Reading antibody edits against a thioredoxin family protein

The starting design is an antibody Fv whose heavy and light chains sit around a helix of the target, a thioredoxin family protein from Bacillota. All structures and binding changes here come from a computer model's assessment of predicted interfaces, not from experiments.

Target sequence: MRYFAKDENIKKLIHANRVVIMQFGNNSCAPCAAVMAKLEAWRKKHSEVPMYYIPVEEFPNLSAQHGIFSIPAVCLYIDGKCALKIAGYFSLEEFLKKTERYLSIMQNQ

Starting design: VH: EVKLEESGGGLVQPGGSMKLSCAASGFLINNVIIDWVRQSPEKGLEWVAEIFRESDGGAIHYAESVKGRFTVSRDDSKSSVYLQMNSLRAEDTGIYYCSGRPGDYWGQGTLVTVSA VL: QVVLTQSPGIMSASPGEKVTITCSASSSVSSMYWFQQKPGTSPKLWIYSTSVLVSGVPARFRGSGSGTSYSLTISRMEAEDAATYYCQQLWSDPLTFGGGTKLEIK

Predicted complex (target, then binder):
Amino acid sequence: MRYFAKDENIKKLIHANRVVIMQFGNNSCAPCAAVMAKLEAWRKKHSEVPMYYIPVEEFPNLSAQHGIFSIPAVCLYIDGKCALKIAGYFSLEEFLKKTERYLSIMQNQ
Amino acid sequence: EVKLEESGGGLVQPGGSMKLSCAASGFLINNVIIDWVRQSPEKGLEWVAEIFRESDGGAIHYAESVKGRFTVSRDDSKSSVYLQMNSLRAEDTGIYYCSGRPGDYWGQGTLVTVSA
Amino acid sequence: QVVLTQSPGIMSASPGEKVTITCSASSSVSSMYWFQQKPGTSPKLWIYSTSVLVSGVPARFRGSGSGTSYSLTISRMEAEDAATYYCQQLWSDPLTFGGGTKLEIK
Repeated sequence: MRYFAKDENIKKLIHANRVVIMQFGNNSCAPCAAVMAKLEAWRKKHSEVPMYYIPVEEFPNLSAQHGIFSIPAVCLYIDGKCALKIAGYFSLEEFLKKTERYLSIMQNQ
Repeated sequence: EVKLEESGGGLVQPGGSMKLSCAASGFLINNVIIDWVRQSPEKGLEWVAEIFRESDGGAIHYAESVKGRFTVSRDDSKSSVYLQMNSLRAEDTGIYYCSGRPGDYWGQGTLVTVSA
Repeated sequence: QVVLTQSPGIMSASPGEKVTITCSASSSVSSMYWFQQKPGTSPKLWIYSTSVLVSGVPARFRGSGSGTSYSLTISRMEAEDAATYYCQQLWSDPLTFGGGTKLEIK
């Protein structure tokens, strides 16, 4: 999972890809590390989905603009829009199930 | 030729059992999520069950109306998915489709009639 | 569970008319999916992710909406557009379809 850098533009990343996943968190958040590990394990089966980690302490205005008020948080963006957002206490398994459904119906043959 | 094909439908009495098969040809069934969807004049299209790919952990989900009575399984080595239906009721009557994602694969459907 | 209510249940349109079919969700969903079904055939995915046409779907079709309110629009009705249209949500278990809209040509 790639860390979002200060010289990057989140809107460009969201619109450059049909699908992108972003995790919001910080280094002092033990649940954030667990979520990252599970997302990385899931990504091994979905190598075409870009994933970014956004440290909220470095990007507090950006996190607030995306409606992130608790961490860990995970967002799925499809065609430049937030299709799924979960934060705080949540089931990552449920988020990934919904993500699988959306990915499965988006692909062209 | 790429297709899904359902088989195993027919007439069955209430309380009876029936097993439907969904066979894939021309593509790898292990690459798709399979739904069972049924259709009747009264209810239109109704989702019945979903089985994820083994690479995704093979999770299975059921509609509440069939939970405990229907069982989905997949056998990727036989390019097939199965729907075991037990304790059948009149309201289970309909055309049963298997549908694959990605790719929007649909079979032709198999008719299940539950009637005395 | 999320109930999808389609309106109208049945409608007729003359060639060249604008057609609008609506799908109302009982609670917010993130997107809507549309299927076309002609008599004697299985459903076909027509529009996905609310507004994206499946390859081969004519450009006269449009999908739109958000939250609980979604629509499928045909800018100019053609005879081959006569079919039953179903909306579907993939947000919440159980997955649900709308009751369908039968679109007939006059």

Numbering runs sequentially along each chain. Binder residues are marked heavy-chain or light-chain, and all others are the target's. On the helix, Lys97, Glu100 and Arg101 form salt bridges with the antibody, while Tyr102 and Ile105 meet light-chain aromatic and aliphatic side chains. Each mutant is built on the running best and compared with it.

What does light-chain Ser30→Ala + Val52→Thr + Leu90→Lys do? It is predicted to weaken binding greatly, and no reliable pose emerges. The CDR-L1 serine hydrogen-bonds to target Tyr102, the CDR-L2 valine only grazes Arg18 and Asp79, and the CDR-L3 leucine rests against Tyr102 and Ile105. Losing a hydroxyl or putting charge on a hydrophobic patch could each be costly.

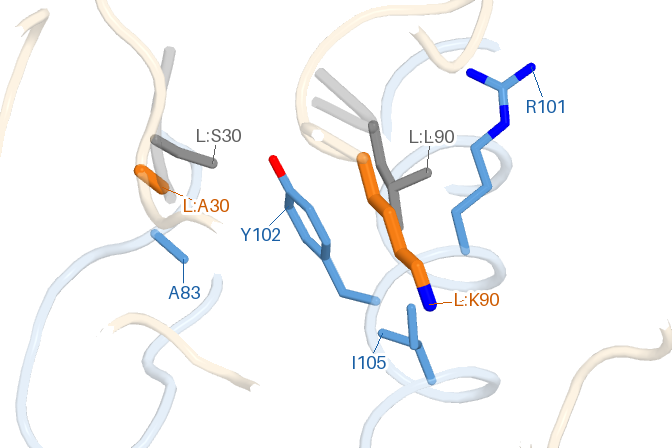
Light-chain Ser30→Ala + Leu90→Lys are overlaid on the earlier pose near target Ala83, Arg101, Tyr102 and Ile105, with old side chains gray, new ones orange and target residues blue. Only one of the repeated predictions is pictured each time, with dashes for its possible hydrogen bonds; the text follows the consensus of the predictions, so the two can differ.

How does light-chain Leu95→Ala fare? The predicted harm is large, with no dependable pose. This CDR-L3 leucine lies against target Arg101, and alanine is probably too short to support that long side chain.

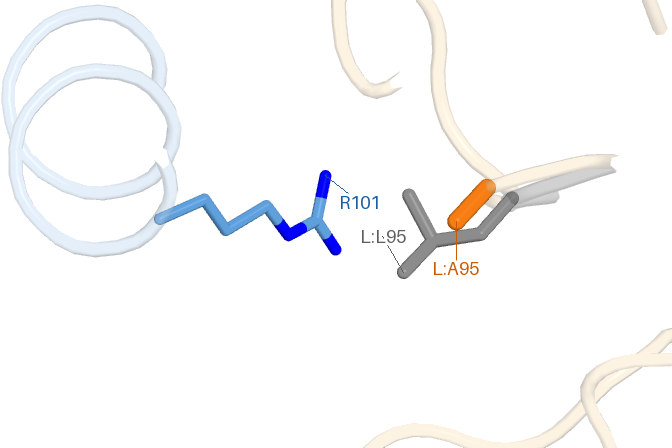
Light-chain Leu95→Ala is overlaid on the earlier pose beside target Arg101.

What follows from heavy-chain Ile33→Lys + Arg101→Asn + light-chain Tyr33→Pro? Binding is predicted to improve, making this the running best. In CDR-H1, lysine reaches target Ser104, which isoleucine hardly met. In CDR-H3, asparagine gives up a hydrogen bond to Ser104 but removes a positive charge near the target's own Arg101. The CDR-L1 proline keeps tyrosine's contact with Ile105 and loses the one with Tyr102. Less repulsion may explain the gain, though no edit is tested alone.

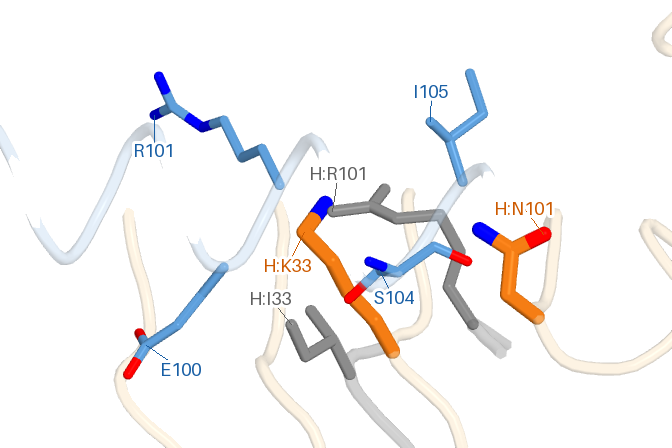
Heavy-chain Arg101→Asn + Ile33→Lys are shown with target Glu100, Arg101, Ser104 and Ile105.

What about heavy-chain Asp56→Ala + light-chain Val54→Pro + Trp91→Asn? This mutant is predicted to strengthen binding greatly and becomes the running best. In CDR-H2, alanine sacrifices a hydrogen bond to target His46 but still touches Glu100, now without a competing negative charge. The CDR-L2 proline leaves valine's contact with Gln109 and merely brushes Gln107. In CDR-L3, asparagine trades tryptophan's contacts with Leu84 and Lys98 for a hydrogen bond to Tyr102. Charge relief and new polar pairing may both contribute.

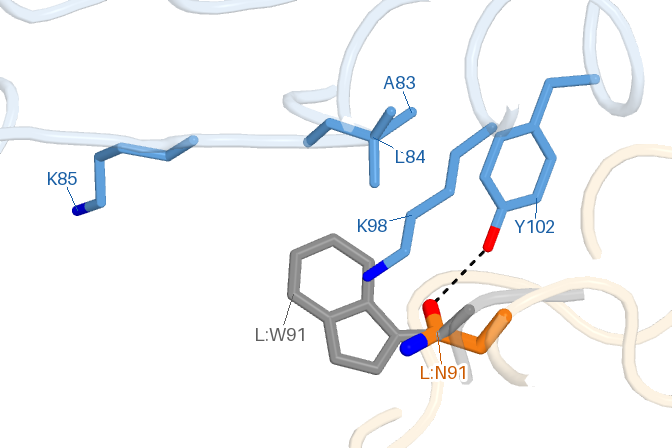
Light-chain Trp91→Asn is shown among target Ala83, Leu84, Lys85, Lys98 and Tyr102.

Does heavy-chain Glu50→Ala change anything? It is predicted to impair binding severely, leaving no trustworthy pose. The edit removes a salt bridge from CDR-H2 to target Arg101, which suggests that this charge pair is an anchor.

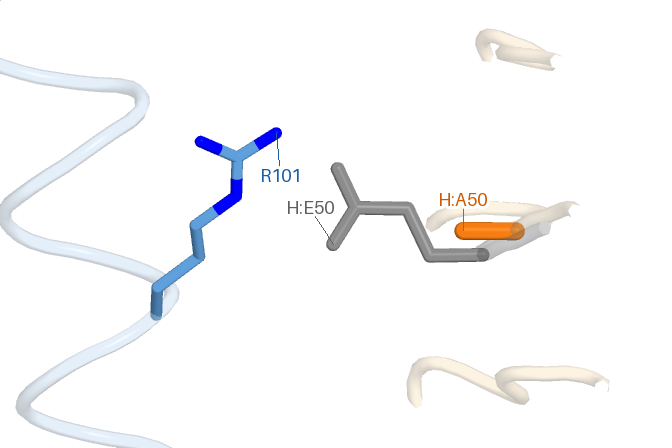
Heavy-chain Glu50→Ala is overlaid on the earlier pose beside target Arg101.

Where does heavy-chain Pro102→Glu + light-chain Tyr48→Val + Leu90→Asn lead? Predicted binding weakens sharply, and the model cannot place the antibody with confidence. The CDR-H3 proline makes little contact. The framework tyrosine, however, hydrogen-bonds to target Arg18 and the Gln107 backbone, which valine's side chain cannot do. Asparagine also puts a polar group where leucine covers Arg101, Tyr102 and Ile105. Either loss could matter.

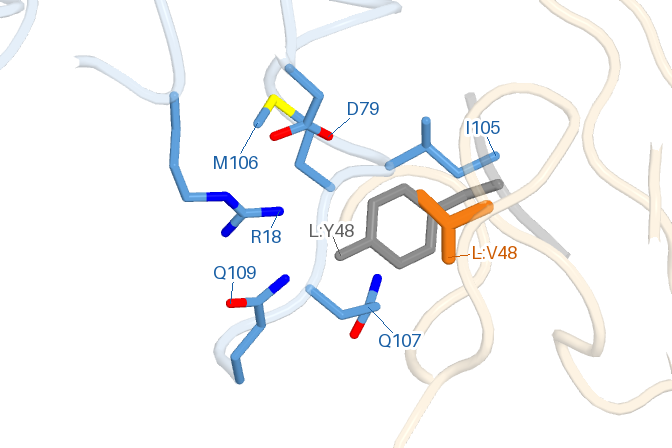
Light-chain Tyr48→Val is overlaid on the earlier pose near target Arg18, Asp79, Ile105, Met106 and Gln107.

What happens with light-chain Leu90→Gly? It is predicted to be very harmful, with no credible pose. Glycine offers no side chain to target Arg101, Tyr102 and Ile105, and may loosen the loop. Made alone, this edit suggests that leucine's fit here matters in its own right.

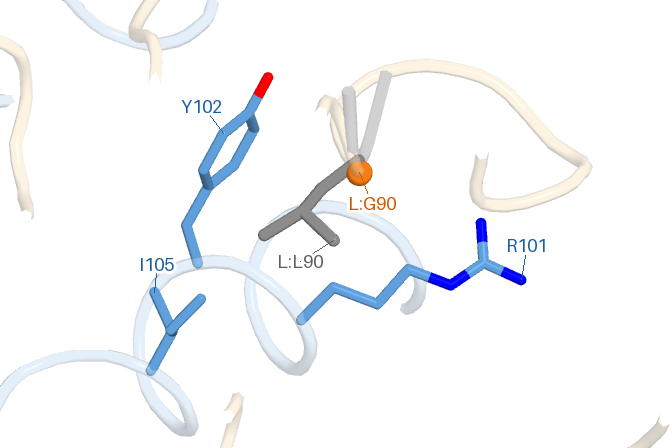
Light-chain Leu90→Gly is overlaid on the earlier pose with target Arg101, Tyr102 and Ile105.

How does heavy-chain Asn101→Arg + light-chain Leu90→Ile + Leu95→Ala turn out? A large loss of binding is predicted, and the pose is uncertain. Arginine restores the earlier positive charge, replacing an asparagine that now hydrogen-bonds to target Gln107. Isoleucine stays hydrophobic but branches differently. The alanine edit was already costly alone, so this says little about the other two.

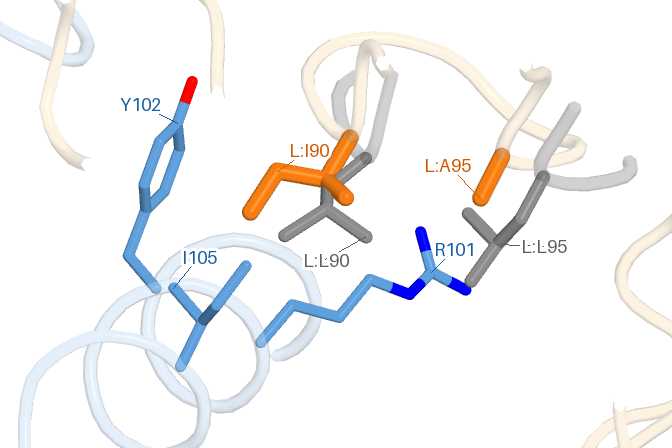
Light-chain Leu90→Ile + Leu95→Ala are shown with target Arg101, Tyr102 and Ile105.

And heavy-chain Asn101→Asp + Pro102→Glu + light-chain Leu95→Asn? These edits are predicted to weaken binding greatly, again without a reliable pose. Adjacent acids enter CDR-H3 near the uncharged target residues Ser104, Ile105 and Gln107, while the leucine against Arg101 becomes shorter and polar. Either change may fit poorly.

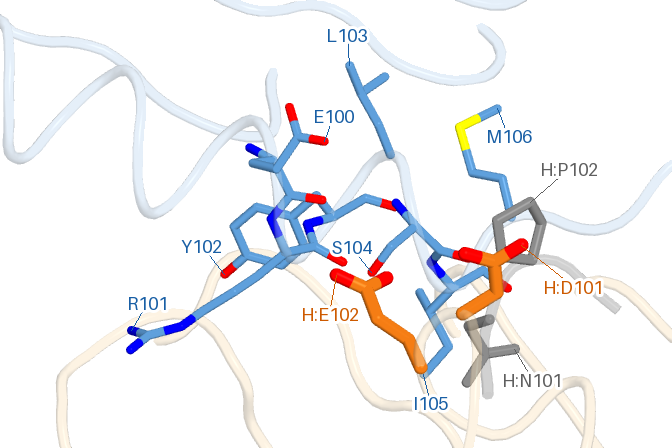
Heavy-chain Asn101→Asp + Pro102→Glu are overlaid on the earlier pose along target Glu100 to Met106.

What is the effect of heavy-chain Arg53→Thr? It is predicted to impair binding substantially. The CDR-H2 arginine forms a salt bridge with target Glu100 and a hydrogen bond with His46. Threonine hydrogen-bonds to Glu100 instead, but the pose shifts, and heavy-chain Asn101 loses Ile105 and Gln107. A short, neutral side chain apparently cannot replace the long charged one.

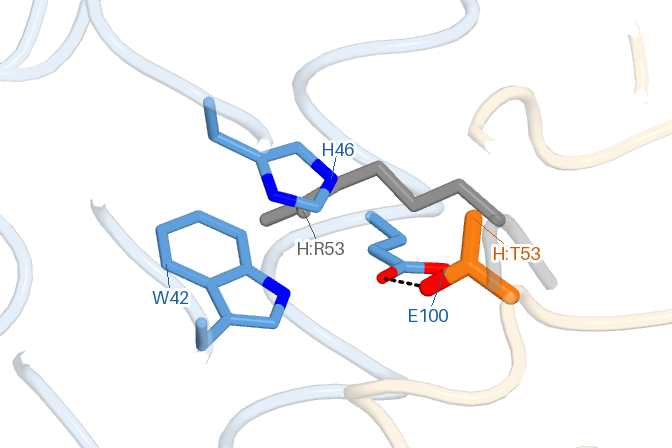
Heavy-chain Arg53→Thr is shown with the old binder overlaid on the new pose, near target Trp42, His46 and Glu100.

What does heavy-chain Lys33→Glu bring? Strong harm to binding is predicted, with no settled pose. The lysine lies against target Ser104, about a helical turn from Glu100, so reversing its charge may introduce repulsion.

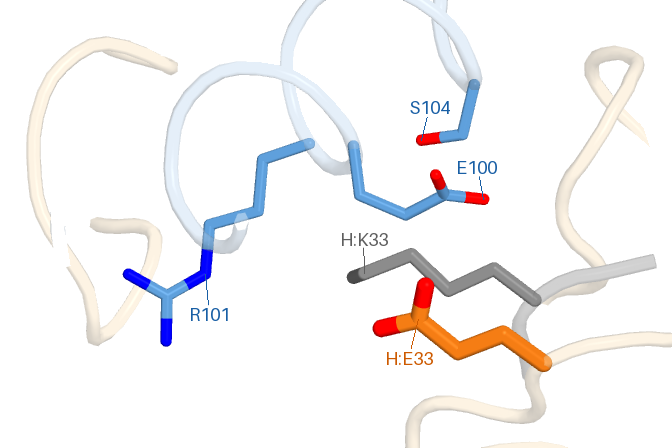
Heavy-chain Lys33→Glu is overlaid on the earlier pose near target Glu100, Arg101 and Ser104.

How does heavy-chain Phe52→Trp compare? It is predicted to weaken binding greatly and yields no convincing pose. The CDR-H2 phenylalanine nestles against target Lys97, Glu100 and Arg101. Tryptophan is also aromatic, but its larger ring system may crowd them.

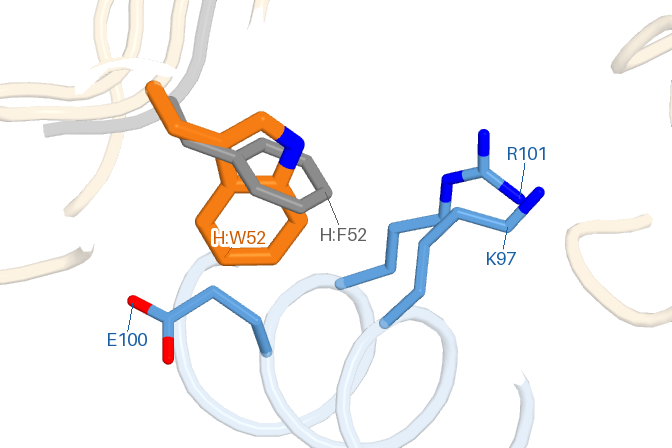
Heavy-chain Phe52→Trp is overlaid on the earlier pose with target Lys97, Glu100 and Arg101.

What comes of light-chain Ser31→Asn? It is predicted to be helpful and is carried forward as the running best. The CDR-L1 serine scarcely reaches target Tyr102, whereas the longer asparagine rests against it. Neighboring light-chain Ser30 also gains hydrogen bonding to Tyr102, suggesting a closer fit for the loop.

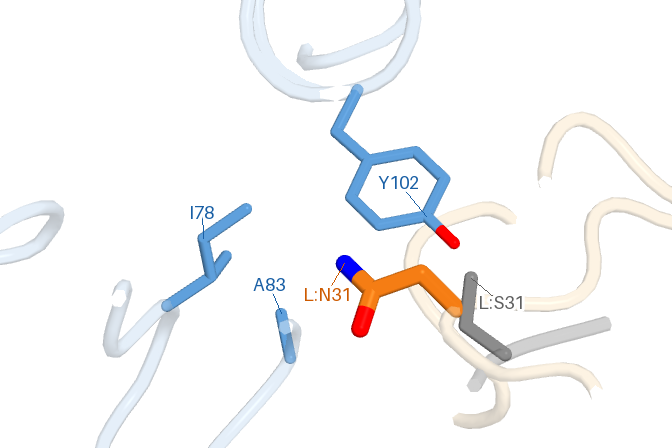
Light-chain Ser31→Asn is shown with target Ile78, Ala83 and Tyr102.

What results from heavy-chain Ala56→Arg + Gly103→Gln + light-chain Tyr48→Met? Binding is predicted to be much impaired, with no secure pose. Arginine could pair with target Glu100 but adds considerable bulk. Glutamine may strain CDR-H3 where glycine's backbone bonds to Gln107, and methionine lacks tyrosine's hydroxyl for Arg18. Their effects cannot be separated.

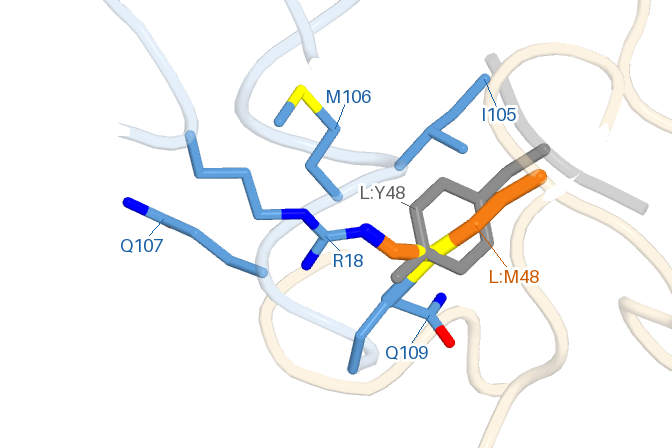
Light-chain Tyr48→Met is shown near target Arg18, Ile105, Met106, Gln107 and Gln109.

What does light-chain Asp93→Glu do? It is predicted to weaken binding greatly. The longer CDR-L3 acid keeps the salt bridges to target Lys97 and Arg101, so local contacts do not explain the result. Elsewhere, heavy-chain Asn101 and Gly103 lose their hydrogen bonds to Gln107 while other contacts form, hinting at a less favorable overall fit.

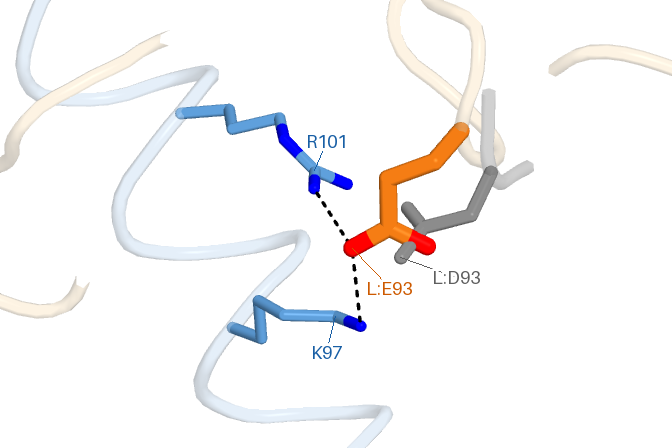
Light-chain Asp93→Glu is shown with target Lys97 and Arg101.

The best design overall carries heavy-chain Ile33→Lys + Asp56→Ala + Arg101→Asn and light-chain Ser31→Asn + Tyr33→Pro + Val54→Pro + Trp91→Asn. It is predicted to bind far more strongly than the start, with a confidently modelled interface.

Final design: VH: EVKLEESGGGLVQPGGSMKLSCAASGFLINNVKIDWVRQSPEKGLEWVAEIFRESAGGAIHYAESVKGRFTVSRDDSKSSVYLQMNSLRAEDTGIYYCSGNPGDYWGQGTLVTVSA VL: QVVLTQSPGIMSASPGEKVTITCSASSSVSNMPWFQQKPGTSPKLWIYSTSVLPSGVPARFRGSGSGTSYSLTISRMEAEDAATYYCQQLNSDPLTFGGGTKLEIK

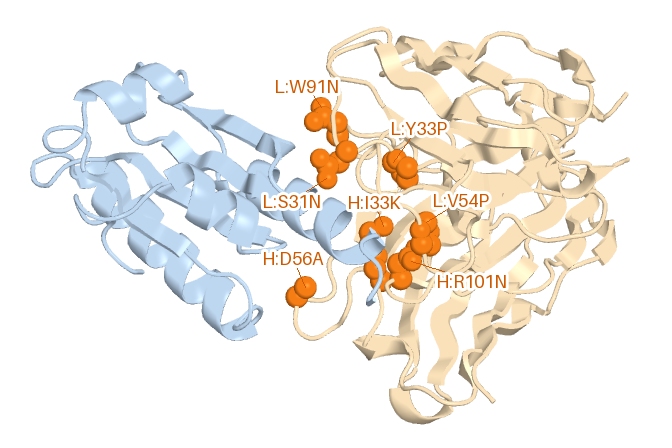
The final complex shows the target in pale blue, the binder in pale orange and side chains that differ from the start as orange spheres.

The predictions favor a binder that matches the target helix in both charge and shape. Target Arg101 and Lys97 call for the acids heavy-chain Glu50 and light-chain Asp93, and Glu100 for the long, basic heavy-chain Arg53. Heavy-chain Phe52 and light-chain Leu90 and Leu95 supply closely fitted hydrophobic surfaces from Lys97 to Ile105. Around Tyr102, small polar residues are favored, namely light-chain Ser30, Asn31 and Asn91. Near Gln107, the best design keeps hydrogen bonds from heavy-chain Asn101 and Gly103 and light-chain Tyr48, though these were never tested singly. The predictions argue against like charges near Glu100 or Arg101, against shrinking the leucines, and against assuming that a similar but larger side chain will fit.